The target was a DUF4157 domain-containing protein from a Bacteroidales bacterium, possibly a single domain of it. Its site, addressed here by an antibody Fv, combined a helical surface with neighbouring loops.

Target sequence: MPCGKKRIYFEGVRVFVWNFGMFKKGAAMAVPRIGIFVGKNGISDQDLLKHEFGHILQYKKWGARKFWFKIAFVSVKSFRKEKKSASFRHYNTWTEWSANRLAYNYFNKPNDWNFRDYPILPKSFGKMSVPKFEKCPLLFVKKWIDC

Starting Fv: VH: QVQLQQSGADLVRPGASVKLSCTASGFVDEDDHSHWVKQRPEQGLEWIGRIIPYIGVTKYAPKFQDKATLTADTSSNTAYLQLSSLTSEDTAVYYCGRDAPIDSWGQGTTLTVSS VL: DIVMTQSQKLMSTSVGDRVSITCKASQIINTRLAWYQQKPGQSPKPLIYLASNRYTGVPDRFTGSGSGTDFTLTINNVQSDDLADYFCLQYYSTRPTFGAGTKLELK

The predicted pose of the binder on its target:
């Protein structure tokens, strides 16, 4: 009902609050065509919301098939690897920094973008590189590095 | 530099639809925003909307939400503005622009809606 | 949507003068503001981005300043070629909006 209950939106996308498990710890996810899921503290985290919106842009750019079978799979695998390794950075995985790159461009290349925590290139956060076993569009990466 | 070439002037009847085009040449960045801007005679500039061609996502000013449709053909570097249900209020010069903020402008297309 | 107000619709000046054109945003837009020059029958020409950065080829006599909500385009040593309409544009939001414009004319 529109009266008496407020729905939360970010850039026209519904935001759902899941304040349990890993979402309580700051995790988030985007489910294209449904919304963005965050914990209570994520509602006001503009950088996190822009990142998750970037995954929705990935869905629009590469389509549902590539998103669910390649991008989402790689992103979940990358997230699990970060939980197991102190030296691995999830956002250095091509699916994660490309989401940031799409969002960065969508939001008019903000001059206050947090490149350290939300890299838009594989080298923006130390020496991490795209793992060889992941499908990274080499032309896409090369074009963005040269920028 | 990006150069923008717009389609020629058009004269149409009320109630019709029209599709204006804007072709980019030179150093075209596929991440660039493609904007459309309206200017009625002796009036200011009104932002209509923009499309990010390689993603296909659009954004419109509320005034133009039901009037304008933006599309793009990335193979020809051409952006399109379709205006529907034309009225005399749609008589204007229409500009295309690239990037955010707009740093390259087309020459303008004059649209006249006359009975 | 963010409303951009240029309170001066018309300014009269003389060659050699200094003029200041103002633009006010209805909310904070940091420095995400651009200025454009438009002469009759021509497309707008970009002058300034990020409130104060001149595009290549724009003369040094054009100076942009301000942040937050209040912005100013200053033209030092006005030339006859500077007589035009001037528009501000905010691009802080994903729906950019123009000011109504300020016409600069010769006394």
């Amino acid at each position: 009902m529109p009266c008496g209950k407020k729905r939360i939106y970010f850039e026209g996308v519904r935001v759902f609050v899941w304040n349990f498990g890993m979402f309580k710890k700051g995790a988030a996810m985007a489910v294209p065509r449904i919304g963005i899921f965050v914990g209570k503290n994520g509602i006001s985290d503009q950088d996190l919301l822009k990142h998750e919106f970037g995954h929705i842009l990935q869905y629009k750019k590469w389509g549902a098939r590539k998103f669910w079978f390649k991008i989402a799979f790689v992103s979940v695998k990358s997230f699990r690897k970060e939980k197991k390794s102190a030296s691995f950075r999830h956002y250095n995985t091509w699916t994660e920094w490309s989401a940031n790159r799409l969002a960065y461009n969508y939001f008019n290349k903000p001059n206050d973008w947090n490149f350290r925590d939300y890299p838009i290139l594989p080298k923006s956060f130390g020496k991490m590189s795209v793992p060889k076993f992941e499908k990274c569009p080499l032309l896409f990466v090369k074009k963005w590095i040269d920028c | 530099q990006v150069q923008l070439q717009q389609s020629g002037a058009d004269l149409v009847r009320p109630g019709a639809s029209v599709k204006l085009s804007c072709t980019a040449s030179g150093f075209v960045d596929e991440d660039d925003h493609s904007h459309w801007v309206k200017q009625r005679p002796e009036q200011g500039l009104e932002w209509i909307g923009r499309i990010i061609p390689y993603i296909g996502v659009t954004k419109y000013a509320p005034k133009f939400q039901d009037k304008a449709t933006l599309t793009a053909d990335t193979s020809s570097n051409t952006a399109y503005l379709q205006l529907s249900s034309l009225t005399s209020e749609d008589t204007a010069v229409y500009y295309c622009g690239r990037d955010a903020p707009i740093d390259s402008w087309g020459q303008g297309t004059t649209l006249t809606v006359s009975s | 949507d963010i409303v951009m107000t240029q309170s001066q619709k018309l300014m009269s000046t003389s060659v050699g003068d200094r003029v200041s054109i103002t633009c006010k945003a209805s909310q904070i837009i940091n420095t995400r503001l651009a200025w454009y020059q438009q002469k009759p029958g021509q497309s707008p020409k970009p002058l300034i981005y990020l409130a104060s950065n001149r595009y290549t080829g724009v003369p040094d006599r054009f100076t942009g300043s301000g942040s937050g909500t209040d912005f100013t385009l200053t033209i030092n040593n006005v030339q006859s070629d500077d007589l035009a309409d001037y528009f501000c544009l905010q691009y802080y939001s994903t729906r950019p909006t123009f000011g109504a414009g300020t016409k600069l004319e010769l006394k």

The helices contributed L57, K60, K61, R101, L102, N105, Y106 and F107, and the loops E11 and N108 to D112. Antibody residues are labelled heavy or light and numbered sequentially along each chain; unlabelled residues belong to the target. Each mutant was made from and compared with the template, the best design up to that point. All structures and binding outcomes described here were computed, not measured.

## Heavy D31A

Heavy D31A left predicted affinity about the same, and the template was retained. The aspartate had formed a salt bridge with R101 and a backbone hydrogen bond to N105, whereas alanine only grazed N105. These bonds apparently added little net benefit, perhaps because exposed polar groups are satisfied almost as well by water.

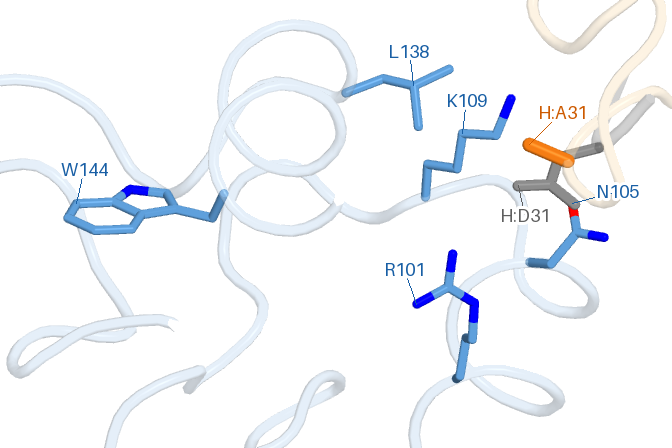
Heavy D31A, with the old side chain in gray, the new one in orange and target residues, including R101, N105 and K109, in blue. Dashes in these pictures mark polar contacts in a single prediction; only those that persist from model to model count as bonds in the text.

## Heavy K59L

By the model, the heavy K59L mutant was about as likely to bind as the template, and it was not adopted. Leucine gave up the salt bridge with E11 and only brushed Y106. A new hydrogen bond from heavy R50 to the Y106 backbone may have offset the loss.

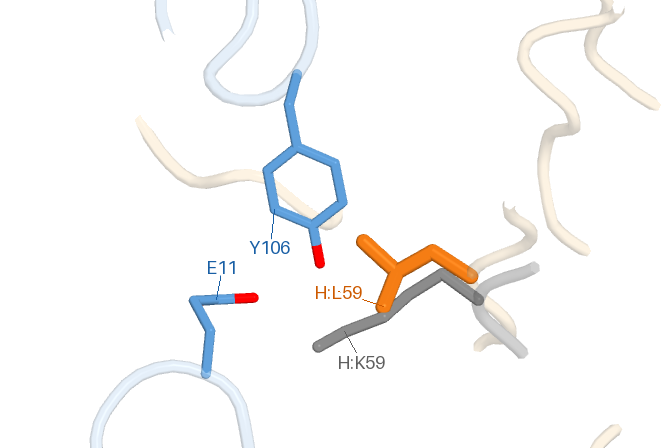
Heavy K59L beside target E11 and Y106.

## Heavy A100Q

Predicted affinity was lower with heavy A100Q, which was discarded. The alanine, in CDR-H3, had rested against N108. Glutamine may be too long for that space, but the mutant could not be placed reliably on the target, so its contacts were unknown.

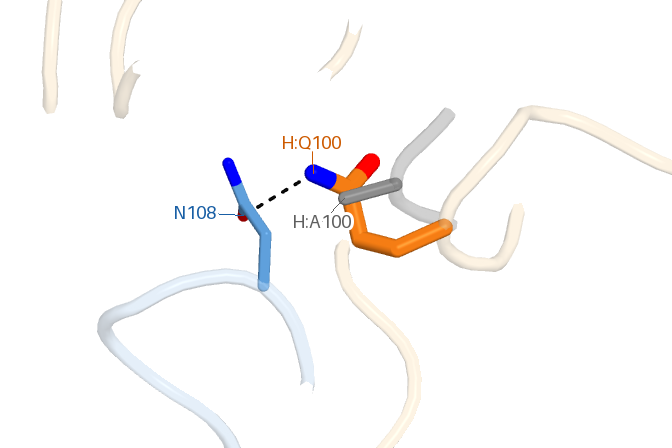
Heavy A100Q with target N108.

## Light T31S

Light T31S gave higher predicted affinity, and this mutant became the template. The CDR-L1 threonine had made marginal contact with N111, and serine, one methyl group smaller, made no persistent contact. The contacts did not explain the gain.

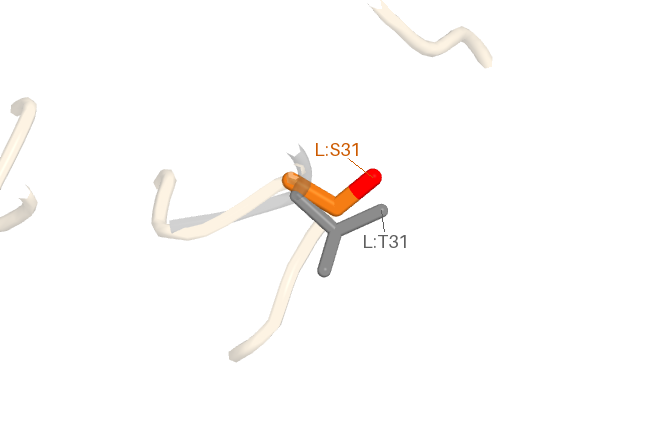
Light T31S, with the old binder laid onto the new pose and no target residue near enough to draw.

## Heavy R50T and V57M

Together, heavy R50T and V57M made the Fv less likely to bind, by the model, and neither CDR-H2 edit was kept. Threonine lost the arginine's faint contact with Y106, while methionine preserved the valine's packing against K60 and Y106 and also reached L57. Nearby, K61 exchanged its contacts with heavy Y54 for salt bridges with heavy E30 and D31, and heavy D31 lost its backbone hydrogen bond to N105. The effects of the two edits could not be separated.

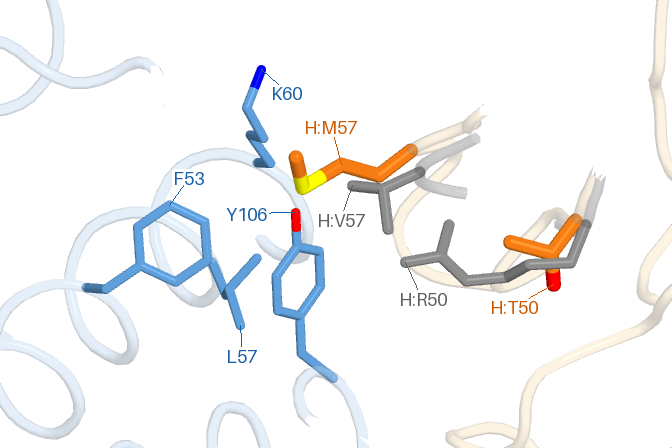
Heavy R50T and V57M with target F53, L57, K60 and Y106.

## Heavy D31E and Y54D

Predicted affinity was higher with heavy D31E and Y54D, and both joined light T31S in the template. The CDR-H1 glutamate kept the R101 salt bridge and the backbone hydrogen bond to N105. In CDR-H2, the tyrosine had lain against K61, L102 and K135, with hydrogen bonds to K61 and E134; aspartate replaced these with a salt bridge to K61. Light N30 also gained a hydrogen bond to D112. Acidic side chains plausibly suited this basic patch, although neither edit was tested alone.

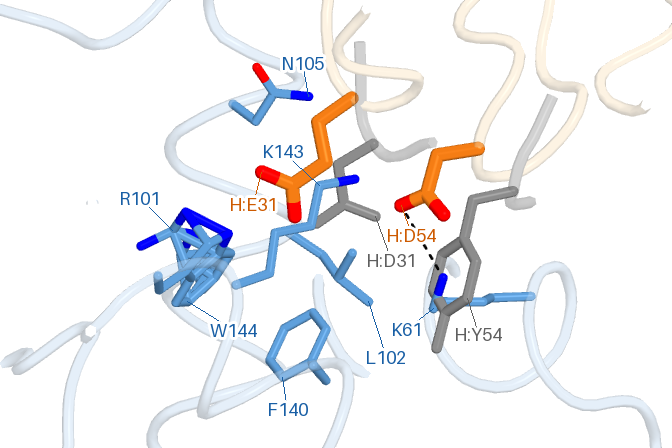
Heavy D31E and Y54D among target residues including K61, R101, L102 and N105.

## Heavy I52L

The heavy I52L mutant had lower predicted affinity and was set aside. Leucine still packed against Y106, but heavy H33 lost its packing against N105 and Y106. Heavy E31 traded its backbone hydrogen bond to N105 for a side-chain one, and heavy D32 gained a salt bridge with K109. Moving the side chain's branch point seemed enough to disturb the surrounding fit.

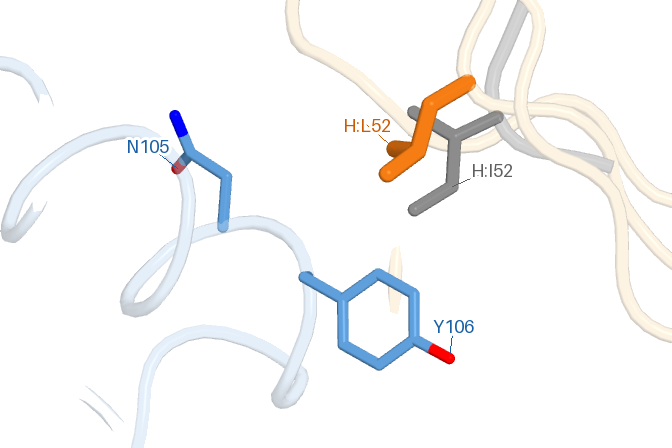
Heavy I52L next to target N105 and Y106.

## Heavy A100K and light S93M

With heavy A100K and light S93M, binding was less likely by the model, so the template stood. Lysine kept the alanine's contact with N108 and added a hydrogen bond to N105, but it also lay against the like-charged K109. Methionine retained the serine's backbone hydrogen bond to N108. Charge repulsion or crowding at heavy 100 was a plausible cause, though the light edit may have contributed.

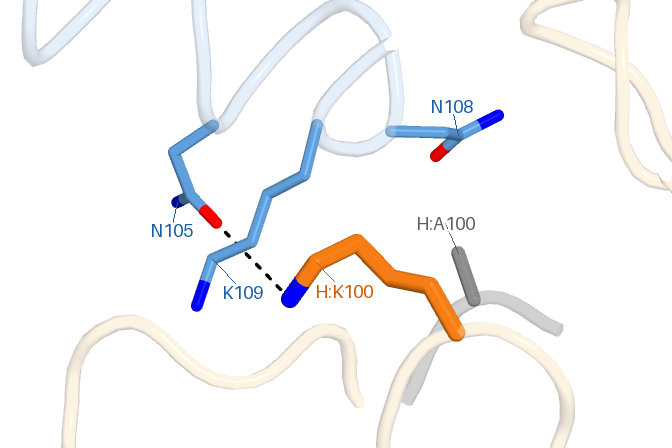
Heavy A100K with target N105, N108 and K109.

## Heavy R50K

Heavy R50K lowered predicted affinity and was not carried forward. Arginine had only skimmed Y106, and lysine did the same with Y106 and N108. Heavy K59 gained a hydrogen bond to Y106, while light N30 lost its bond to D112 and light T94 its packing against E11. Positive charge alone apparently could not replace arginine.

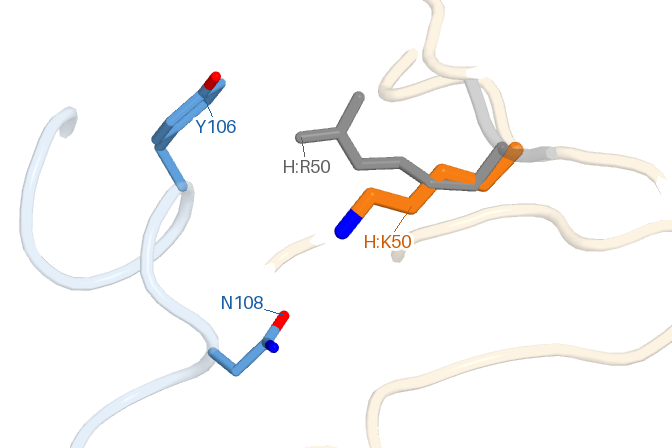
Heavy R50K near target Y106 and N108.

## Heavy R50L

The heavy R50L mutant was far less likely to bind, by the model, and was rejected. It yielded no reliable pose from which to read contacts. Given how little the arginine touched Y106, its role may have been to support the surrounding binding loops.

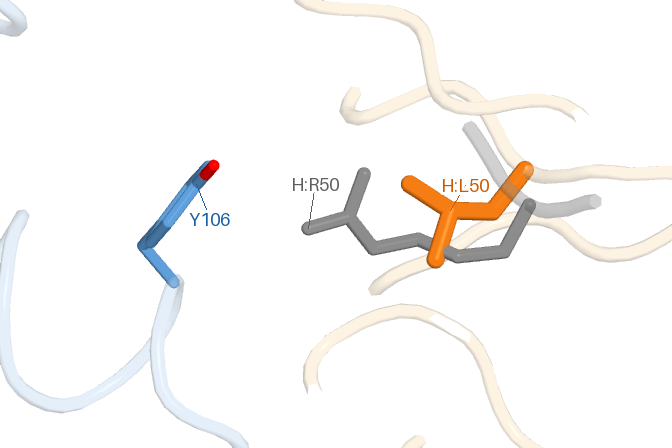
Heavy R50L with target Y106.

## Heavy D29S

Predicted affinity was essentially unchanged by heavy D29S, and the template stayed as it was. Neither residue at this CDR-H1 position engaged the target consistently, which fitted the outcome. Light T94 lost its packing against E11 at no evident cost.

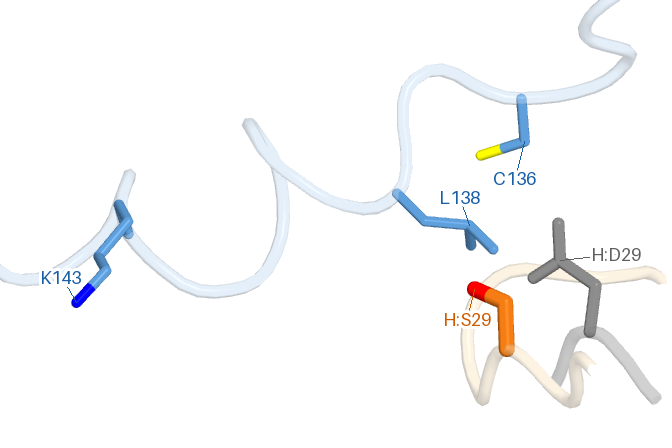
Heavy D29S with target C136, L138 and K143.

## Heavy I52N

Heavy I52N resulted in lower predicted affinity and was dropped. Unlike isoleucine, asparagine held no stable target contact, and packing was also lost between heavy V57 and Y106 and between heavy H33 and N105. New contacts, including a salt bridge from heavy D32 to K109, did not compensate. Taken with the leucine mutant, this suggested that both the hydrophobicity and the shape of isoleucine mattered beside Y106.

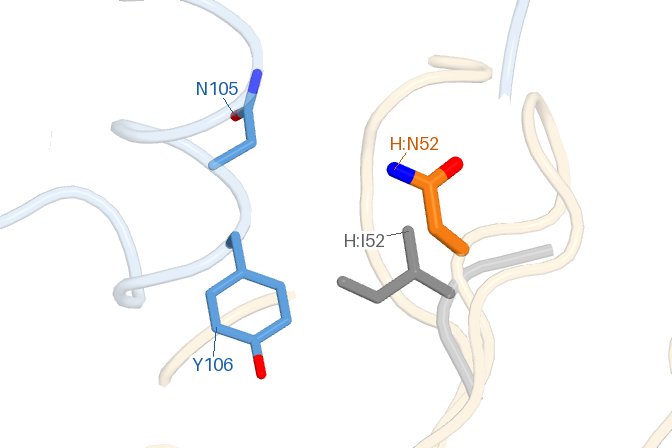
Heavy I52N with target N105 and Y106.

## Heavy D29Q and D54V

Combining heavy D29Q and D54V made binding less likely, by the model, and both were discarded. Heavy 29 remained out of steady contact, while valine lost the aspartate's salt bridge and scarcely reached K61. Heavy E30 paired with K61 instead. Since serine had been tolerated at heavy 29, losing the acid at heavy 54 was the likelier cause, though this was not isolated.

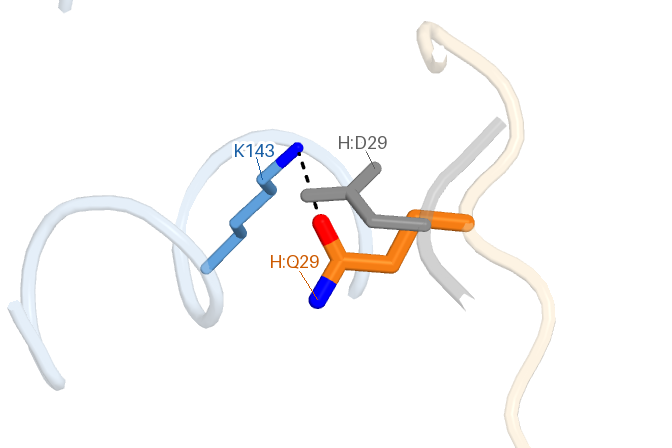
Heavy D29Q with target K143.

## Heavy E30Q and E31Y

The mutant carrying heavy E30Q and E31Y had lower predicted affinity and did not replace the template. Heavy 30 had no lasting target contact before or after. Tyrosine kept the backbone hydrogen bond to N105 and leaned on F140, but the R101 salt bridge disappeared, as did the bond from light N30 to D112. Because alanine had been tolerated at heavy 31 in an earlier template, tyrosine's bulk or the removal of two acids may have mattered more than that bridge alone.

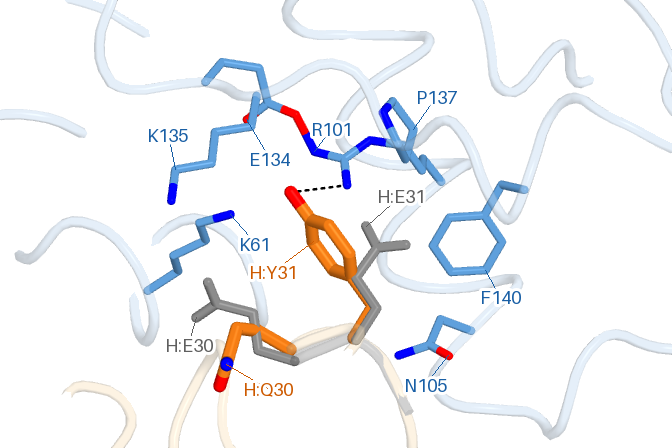
Heavy E30Q and E31Y, with the old binder laid onto the new pose, among target residues including K61, R101, N105 and F140.

## Light R32Q

Light R32Q made the Fv more likely to bind, by the model, and entered the template. The CDR-L1 arginine had hydrogen-bonded to the F107 backbone and rested on P110. Glutamine kept the P110 contact, packed against N111 and bonded to its backbone, while light N30 gained a backbone hydrogen bond to N111. A shorter, neutral amide probably fitted this loop better, and it removed a positive charge facing a lysine-rich site.

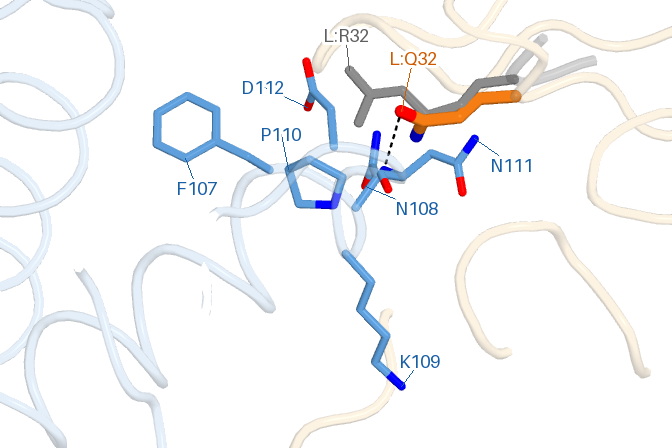
Light R32Q alongside target residues F107 to D112.

## The final design and what the target favored

The best design carried heavy D31E and Y54D with light T31S and R32Q. Its predicted affinity was far higher than that of the starting Fv, and its interface was modelled with moderate confidence.

Final Fv: VH: QVQLQQSGADLVRPGASVKLSCTASGFVDEEDHSHWVKQRPEQGLEWIGRIIPDIGVTKYAPKFQDKATLTADTSSNTAYLQLSSLTSEDTAVYYCGRDAPIDSWGQGTTLTVSS VL: DIVMTQSQKLMSTSVGDRVSITCKASQIINSQLAWYQQKPGQSPKPLIYLASNRYTGVPDRFTGSGSGTDFTLTINNVQSDDLADYFCLQYYSTRPTFGAGTKLELK

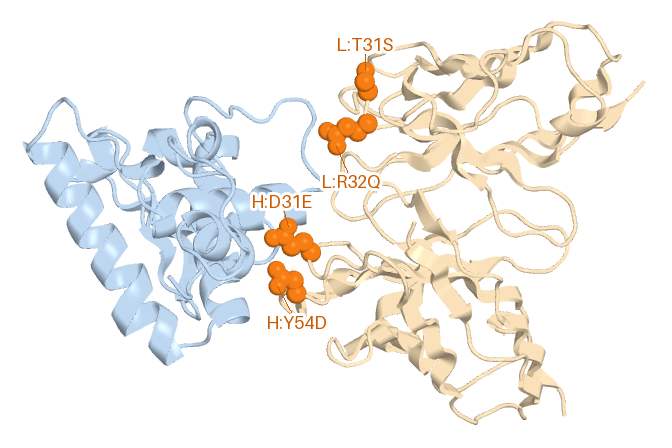
The final complex, with the target in pale blue, the binder in pale orange and side chains that differ from the start as orange spheres.

The predictions favored a hydrophobic patch of heavy I52, I55 and V57 over L57, K60, K61 and Y106, flanked by acids at heavy 31 and 54 facing R101 and K61. Heavy H33 engaged N105 and N108, and N108 also met the small heavy A100 and the backbones of light Y91 and S93. Neutral, polar light Q32 suited P110 and N111, supported by light N30 and L50, with serine preferred at light 31. Light T94 contacted E11, Y106 and F107. Arginine was favored at heavy 50 despite its sparse contact, whereas heavy 29 tolerated serine and heavy 59 leucine.

The predictions argued against replacing heavy R50 or I52, even conservatively, and against long side chains at heavy 100. Less certainly, since those edits came in pairs, they also disfavored a positive charge beside K109, loss of the acid at heavy 54, and exchanging the acids at heavy 30 and 31 for glutamine and a bulky aromatic.